# Mutating a minibinder against a DUF4352 domain-containing protein

The target is a DUF4352 domain-containing protein from Mucilaginibacter.

Target sequence: MKKLLFLCLPVALLYACGDKAHKTDIEFDKSTEGLHILKVKDTFNVYKGSYFVLTDVKNDTKDTIESVTVDVNYVDQEGDIVAQSNSVTSKPMLPGETVTVENKYDFGTSENDRPYKIQVKAKSMF

Starting binder: DLDLLELRRRRDYILRRIFRYFRDQGYEIRRDDDGRYYLYRDGQLVYRFRFDERPGYFYFERPFD

The predicted pose of the binder on its target:
Amino acid sequence: MKKLLFLCLPVALLYACGDKAHKTDIEFDKSTEGLHILKVKDTFNVYKGSYFVLTDVKNDTKDTIESVTVDVNYVDQEGDIVAQSNSVTSKPMLPGETVTVENKYDFGTSENDRPYKIQVKAKSMF
Amino acid sequence: DLDLLELRRRRDYILRRIFRYFRDQGYEIRRDDDGRYYLYRDGQLVYRFRFDERPGYFYFERPFD
């Protein structure tokens, strides 16, 4: 009986590590005032301890946008926002232009240190 | 494609607009010797930011709570 409980403990640990180990849930606002987020990708560089968010943004307006901000909320497993980052472009976005904007945050040196969820928004900075 | 002069011009223009944007919202802006900016509101540090020449962005961070 106790040996079976001990064996079950290692199996539960393997499932936690192997099947569901800290895949970040990605949420984003698809469109805000004519700026469209086309896709969001994340990557974790364990050697630098850096979590990267790459956001493809399109200016679907008829106006040049002087500066775009991509704002990322980093959310823990309890649903609390534990960090925020904003990447503000210096180059203008012409009508119809698509750019990839990078946000970076340092969470740690393990894949399991990545955030539980991110929430991404793109808008005109001003 | 980036001309260094054009990058510097855009950086300075957008930085000036960032200063006005946050000042109009009641932030106090402080700069350190390393070129990093700190945005305070009601005596509390809310943001810090820095310009990176590659890829030409201002990166803002909000400290943990």
């Amino acid at each position: 009986m106790k040996k079976l409980l001990f064996l079950c403990l290692p199996v539960a640990l393997l499932y936690a590590c192997g099947d569901k180990a800290h895949k970040t849930d990605i949420e984003f606002d698809k469109s805000t005032e004519g700026l469209h987020i086309l896709k969001v990708k994340d990557t974790f560089n364990v050697y630098k301890g850096s979590y990267f968010v790459l956001t493809d943004v399109k200016n679907d307006t008829k106006d040049t946008i002087e500066s775009v901000t991509v704002d990322v909320n980093y959310v823990d497993q309890e649903g609390d926002i534990v960090a925020q980052s904003n990447s503000v472009t210096s180059k203008p976005m012409l009508p119809g232009e698509t750019v990839t904007v990078e946000n970076k945050y340092d969470f740690g040196t393990s894949e399991n240190d990545r955030p539980y969820k991110i929430q991404v928004k793109a808008k005109s900075m001003f | 494609d980036l001309d260094l002069l054009e990058l510097r011009r855009r950086r300075d223009y957008i930085l000036r607009r960032i200063f006005r944007y946050f000042r109009d919202q009641g932030y106090e802006i402080r700069r350190d010797d390393d070129g990093r900016y700190y945005l305070y509101r009601d005596g509390q540090l809310v943001y810090r930011f820095r310009f990176d020449e590659r890829p030409g962005y201002f990166y803002f961070e909000r400290p943990f709570d």

All structures and binding effects here are computed rather than measured, so they may be mistaken.

## Round 1: R10N/R62Y

First up is R10N/R62Y, and the predicted call is enhanced binding. On binder helix 1, R10 forms a salt bridge with target E66, hydrogen bonds to the backbone of target E66 and S90, and rests against S90 and P92. The shorter N10 keeps only the S90 packing, but binder Y13 and R17 now engage E66, through a hydrogen bond and a salt bridge respectively.

On binder strand 4, Y62 replaces arginine's hydrogen bond to target Q84 with a backbone-to-backbone one, while binder F64 leaves target A83. Tyrosine suits beta strands and may help the pairing, though either mutation could account for the gain. This variant becomes the current lead.

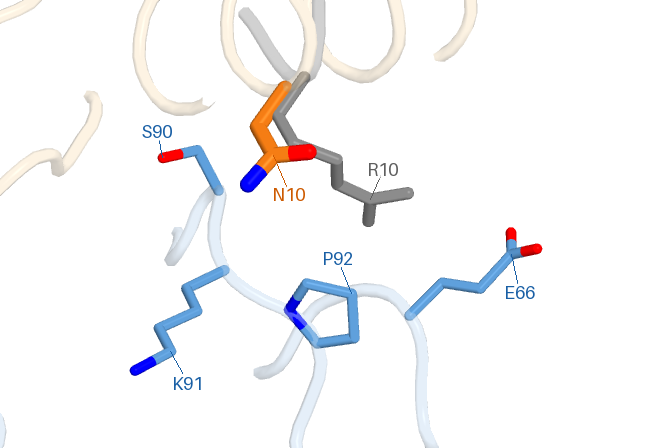
R10N beside target E66, S90, K91 and P92, with the old side chain gray, the new one orange and target residues blue. These views use one predicted model apiece and draw its polar contacts as dashes; the text follows the consensus of the predictions, so the two can differ.

## Round 2: N10S/R17K/E61T

Carrying N10S/R17K/E61T, the binder is expected to attach far less firmly. S10 only grazes target S90, whereas K17 preserves arginine's salt bridge to target E66 and its contact with F126. On strand 4, T61 gives up glutamate's packing against target Y105, and binder P63 loses its A83 contact and backbone hydrogen bond to Y105. Lysine looks the least disruptive of the three, but the effects cannot be separated. The current lead stays.

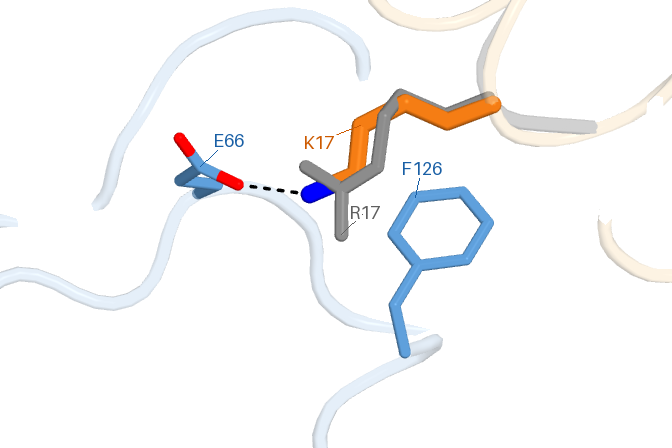
R17K with target E66 and F126.

## Round 3: Y59S/P63F

If Y59S/P63F were made, predicted binding would be badly compromised. On strand 4, S59 hydrogen bonds to target S87 where the tyrosine packs against it. In the following loop, F63 keeps none of proline's contacts with target A83 and Y105. Binder Y57 also lets go of target T89 and T100, and new contacts, including a salt bridge from binder R50 to target D106, do not compensate. Losing the aromatic surface at 59 is one plausible cost.

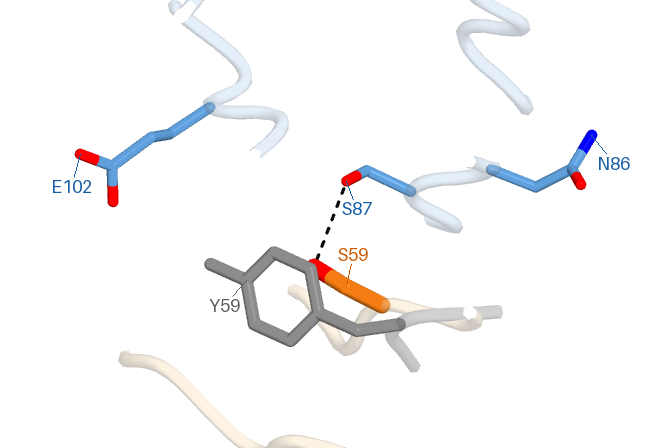
Y59S near target N86, S87 and E102.

## Round 4: Y13L/Y59E/E61S

Binding-wise, the Y13L/Y59E/E61S variant is predicted to be impaired. L13 has no hydroxyl to offer target E66 and loses the packing there too. E59 trades contact with target S87 for a salt bridge to K104, while S61 still lies against target Y105. The new charge pair apparently cannot repay what the combination removes, so the current lead stands.

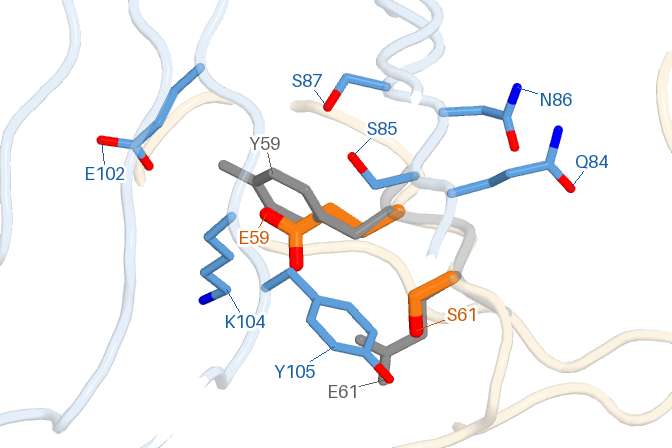
E61S and Y59E with nearby target residues, including S87, K104 and Y105.

## Round 5: I18L

The expected effect of I18L is stronger binding. On helix 1, isoleucine contacts target F126, while leucine reaches both M125 and F126. The two side chains are the same size, but leucine branches farther from the backbone, which probably fits this hydrophobic pair better. It is also more comfortable in a helix. As a lone mutation, I18L earns the credit and joins the current lead.

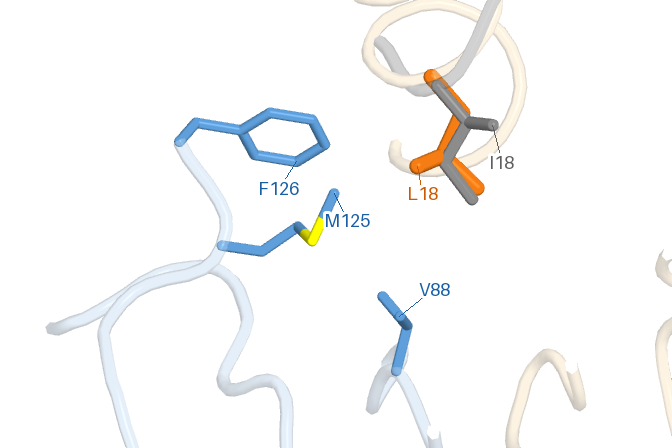
I18L with target V88, M125 and F126.

## Round 6: L18I/Y21F/Y59K

Next is L18I/Y21F/Y59K, and the predicted call is sharply reduced binding. In the current lead, L18 and Y21 cover target M125 and F126, and Y59 lies against target S87. The variant has no reliably modelled binding arrangement, so there are no new contacts to compare. Undoing I18L presumably contributes, but the shares of the other two mutations are unknown.

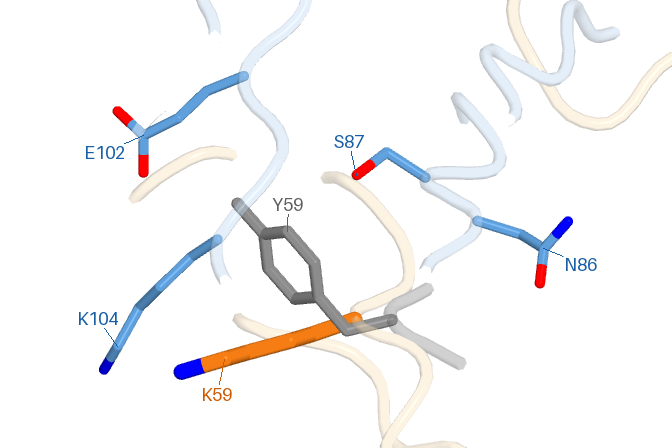
Y59K, laid onto the earlier design's pose, near target N86, S87, E102 and K104.

## Round 7: N10R/Y21K/F22Y

With N10R/Y21K/F22Y, the binder is predicted to hold on much less firmly. R10 recovers its original network with target E66, S90 and P92, but binder Y13 loses E66, suggesting that the two compete for it. K21 still touches target M125 and F126, and Y22 merely brushes M125, where F22 has no lasting contact. A flexible, charged lysine may be a poor substitute for a ring on that greasy patch. None of these mutations is kept.

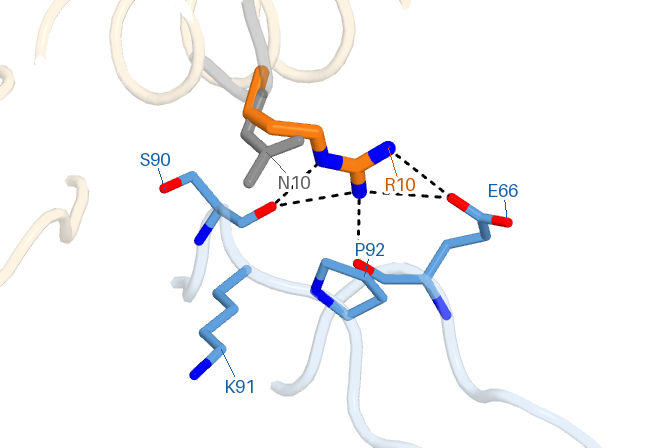
N10R beside target E66, S90, K91 and P92.

## Round 8: F58Y/E61D

Making F58Y/E61D would be expected to compromise binding severely. Both positions are on strand 4, where F58 pairs its backbone with target V88 and E61 leans on target Y105. Adding a hydroxyl and shortening an acid look conservative, yet the variant cannot be placed on the target with confidence. Contacts therefore cannot tell us which mutation is responsible.

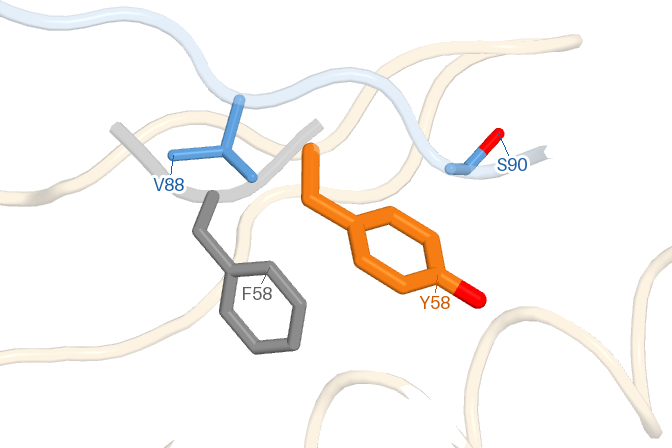
F58Y near target V88 and S90.

## Round 9: R50Y/P55L/Y57I

In terms of computed binding, the R50Y/P55L/Y57I variant is improved. Two binder positions without stable contacts join the interface: Y50 on strand 3 hydrogen bonds to target K104, and L55 in the loop meets target E102. On strand 4, I57 retains target T89 but sheds tyrosine's contacts with T100, V101 and E102.

Binder F51 also gains target S90, and binder Y59 shifts from target S87 to K104. Bringing more of the binder to the surface may explain the gain, though no single mutation can claim it. All three enter the current lead.

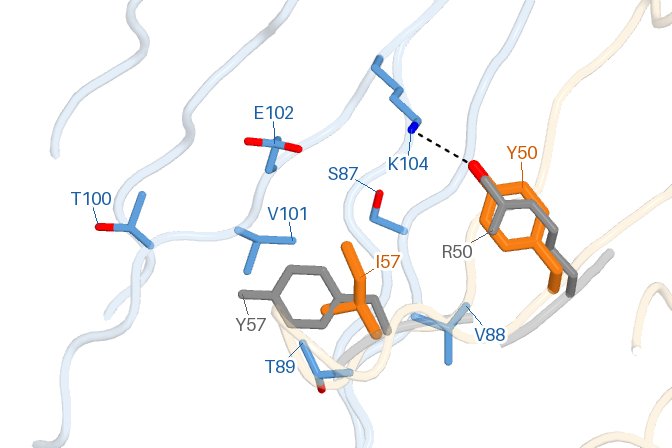
Y57I and R50Y with target residues including T89, T100, V101, E102 and K104.

## Round 10: Y21R/E61K/Y62L

For Y21R/E61K/Y62L, the predicted call is greatly reduced binding. R21 abandons target M125 and F126. K61 reverses the charge, leaves target Y105 and only skims D106. L62 touches target Q84 without the backbone pairing, and binder P63 loses part of its grip. As in round 7, a positive charge replaces the ring at 21, which fits a preference for an aromatic there without proving it.

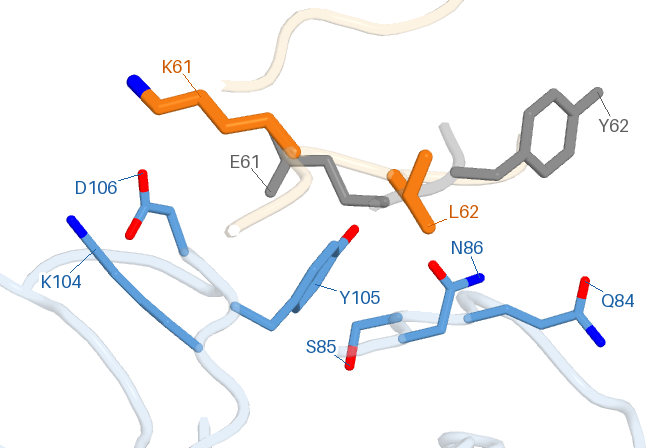
Y62L and E61K with target residues including Q84, Y105 and D106.

## Round 11: R17K/Y62L/P63V

Carrying R17K/Y62L/P63V, the binder is expected to attach about as firmly as the current lead, which stays in place. K17 again preserves the contacts with target E66 and F126. This time L62 keeps the backbone pairing with target Q84 and adds packing, while V63 loses target A83 and Y105. Proline's contacts thus seem dispensable here, a reason not to blame earlier setbacks on their loss alone.

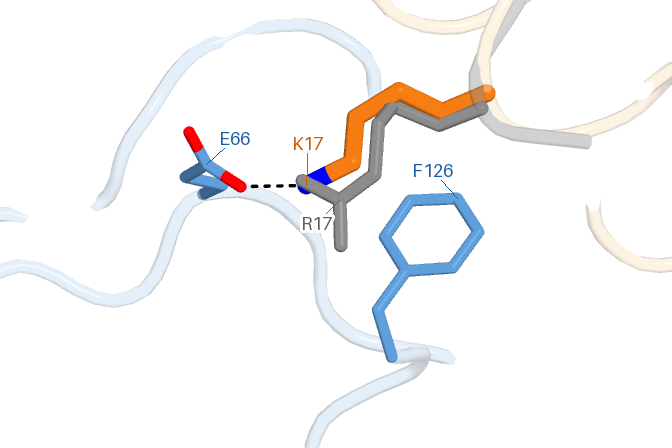
R17K next to target E66 and F126.

## Round 12: R54D/F60Y/Y62P

If R54D/F60Y/Y62P were introduced, modelled binding would suffer heavily. In the loop, D54 loses only a glancing contact with target E102. On strand 4, Y60 keeps target N86 and V88 and adds a hydrogen bond to N86. P62 touches target Q84 but no longer pairs with its backbone, and binder Y50 and Y59 both lose target K104. Proline lacks a backbone NH and distorts strands, making it a reasonable but unproven suspect.

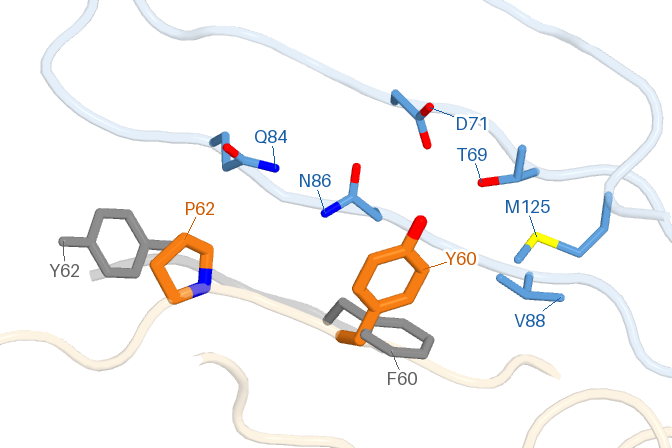
F60Y and Y62P with target residues including Q84, N86 and V88.

## Round 13: R17K/G56L

Binding-wise, R17K/G56L is predicted to be strongly impaired. K17 retains target E66 and F126, and L56, at the start of strand 4, retains glycine's backbone hydrogen bonds to target S90. Elsewhere, binder N10, E61 and P63 lose packing while Y59, Y62 and F64 gain some. Since R17K is tolerated in round 11, suspicion falls on G56L.

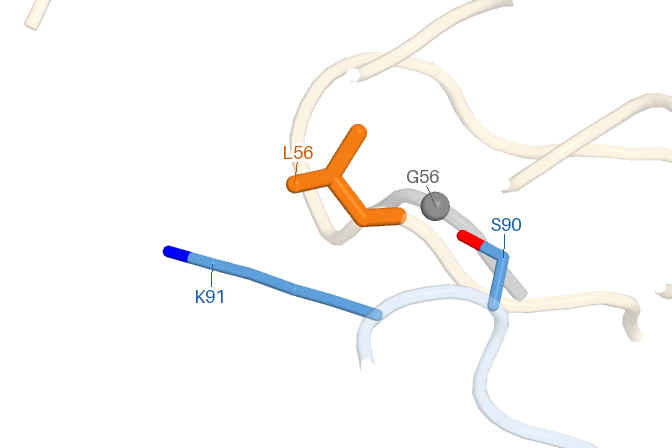
G56L beside target S90 and K91.

## Round 14: L18Y/E61Y/Y62E

The expected effect of L18Y/E61Y/Y62E is much weaker binding. The larger Y18 reaches target V88 as well as M125 and F126. However, Y61 loses target Y105, E62 loses target Q84, and binder P63 detaches too. Release of this whole stretch may outweigh the extra helix contact, or the bulkier ring at 18 may itself fit poorly.

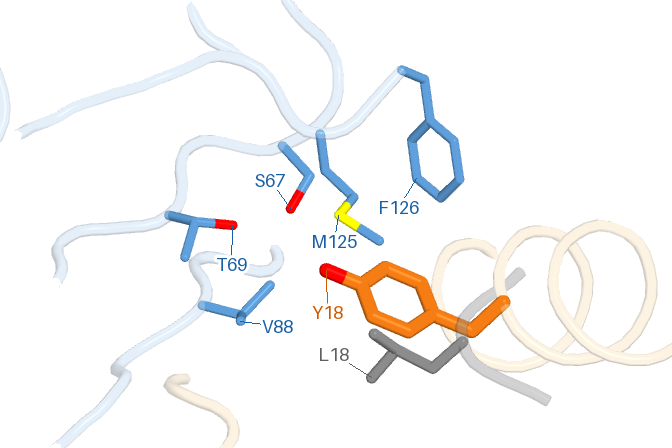
L18Y with target S67, T69, V88, M125 and F126.

## Round 15: Y59F/Y62Q

Looking at Y59F/Y62Q, the predicted call is essentially no change in binding. F59 stays against target K104 but drops the hydrogen bond to E102 and the contact with N103. Q62 replaces backbone pairing to target Q84 with another hydrogen bond and packing. This suggests that the ring at 59 matters more than its hydroxyl. The current lead is retained.

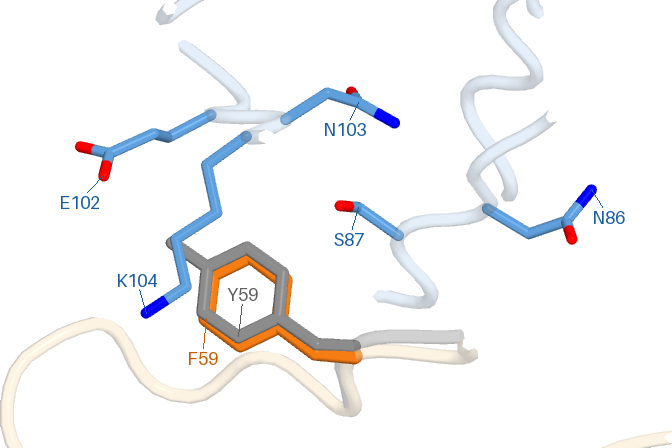
Y59F with target residues including E102, N103 and K104.

## Round 16: G56L

Carrying G56L alone, the binder is predicted to attach far less firmly. The backbone hydrogen bonds to target S90 survive, but binder N10 loses S90, binder E61 loses target Y105, and binder Y62 unpairs from target Q84. This mutation is enough to account for round 13, although its own contacts do not explain why. Glycine may allow a backbone shape or close approach that leucine cannot, and it stays.

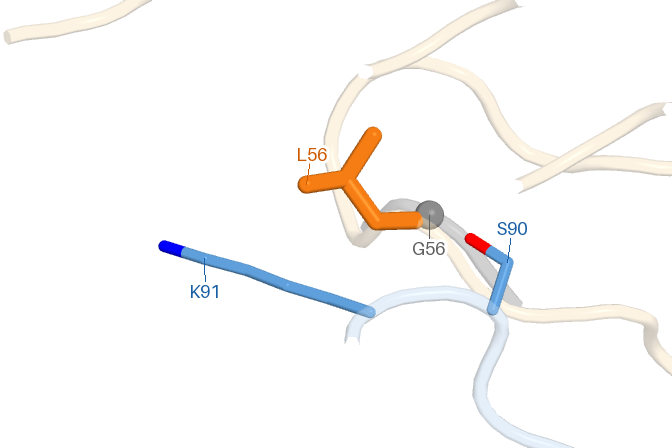
G56L with target S90 and K91.

## The resulting design

The best design is the lead from round 9, carrying R10N/I18L/R50Y/P55L/Y57I/R62Y. It is predicted to bind far better than the starting binder, and its interface is modelled with confidence.

Final sequence: DLDLLELRRNRDYILRRLFRYFRDQGYEIRRDDDGRYYLYRDGQLVYRFYFDERLGIFYFEYPFD

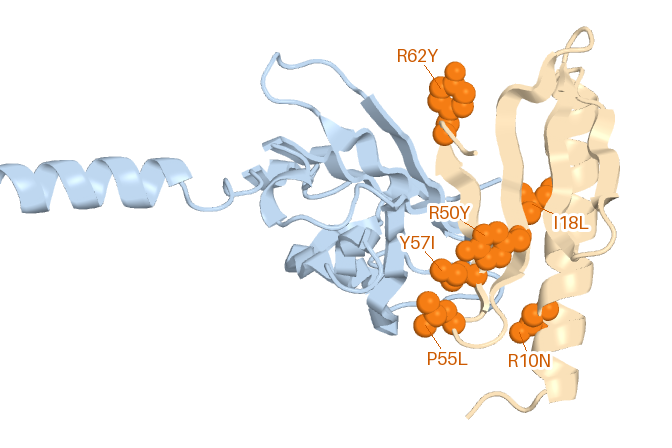
The whole final complex, with the target pale blue, the binder pale orange and side chains that differ from the start as orange spheres.

## What this target wants from a binder

The predictions favor a binder strand that pairs with the target's backbone, with binder G56, F58, F60 and Y62 opposite target S90, V88, N86 and Q84. Glycine at 56 is clearly preferred to leucine. Position 62 can accept leucine or glutamine, whereas proline and glutamate appear only in unfavorable combinations, as does tyrosine at 58 or 60.

They also favor a helix that covers target M125 and F126, with leucine at binder 18, the only isolated gain, and tyrosine at 21. Binder Y13 and a positive residue at 17 engage target E66, alongside a compact asparagine at binder 10.

Toward target E102 through Y105, the favored binder offers Y50, L55, an aromatic ring at 59 and E61, with I57 against target T89 nearby. Every variant replacing E61 fares worse, though always with other mutations present. On these predictions, avoid leucine at 56, and be wary of positive charge at 21, nonaromatic residues at 59 and anything likely to break the paired strand.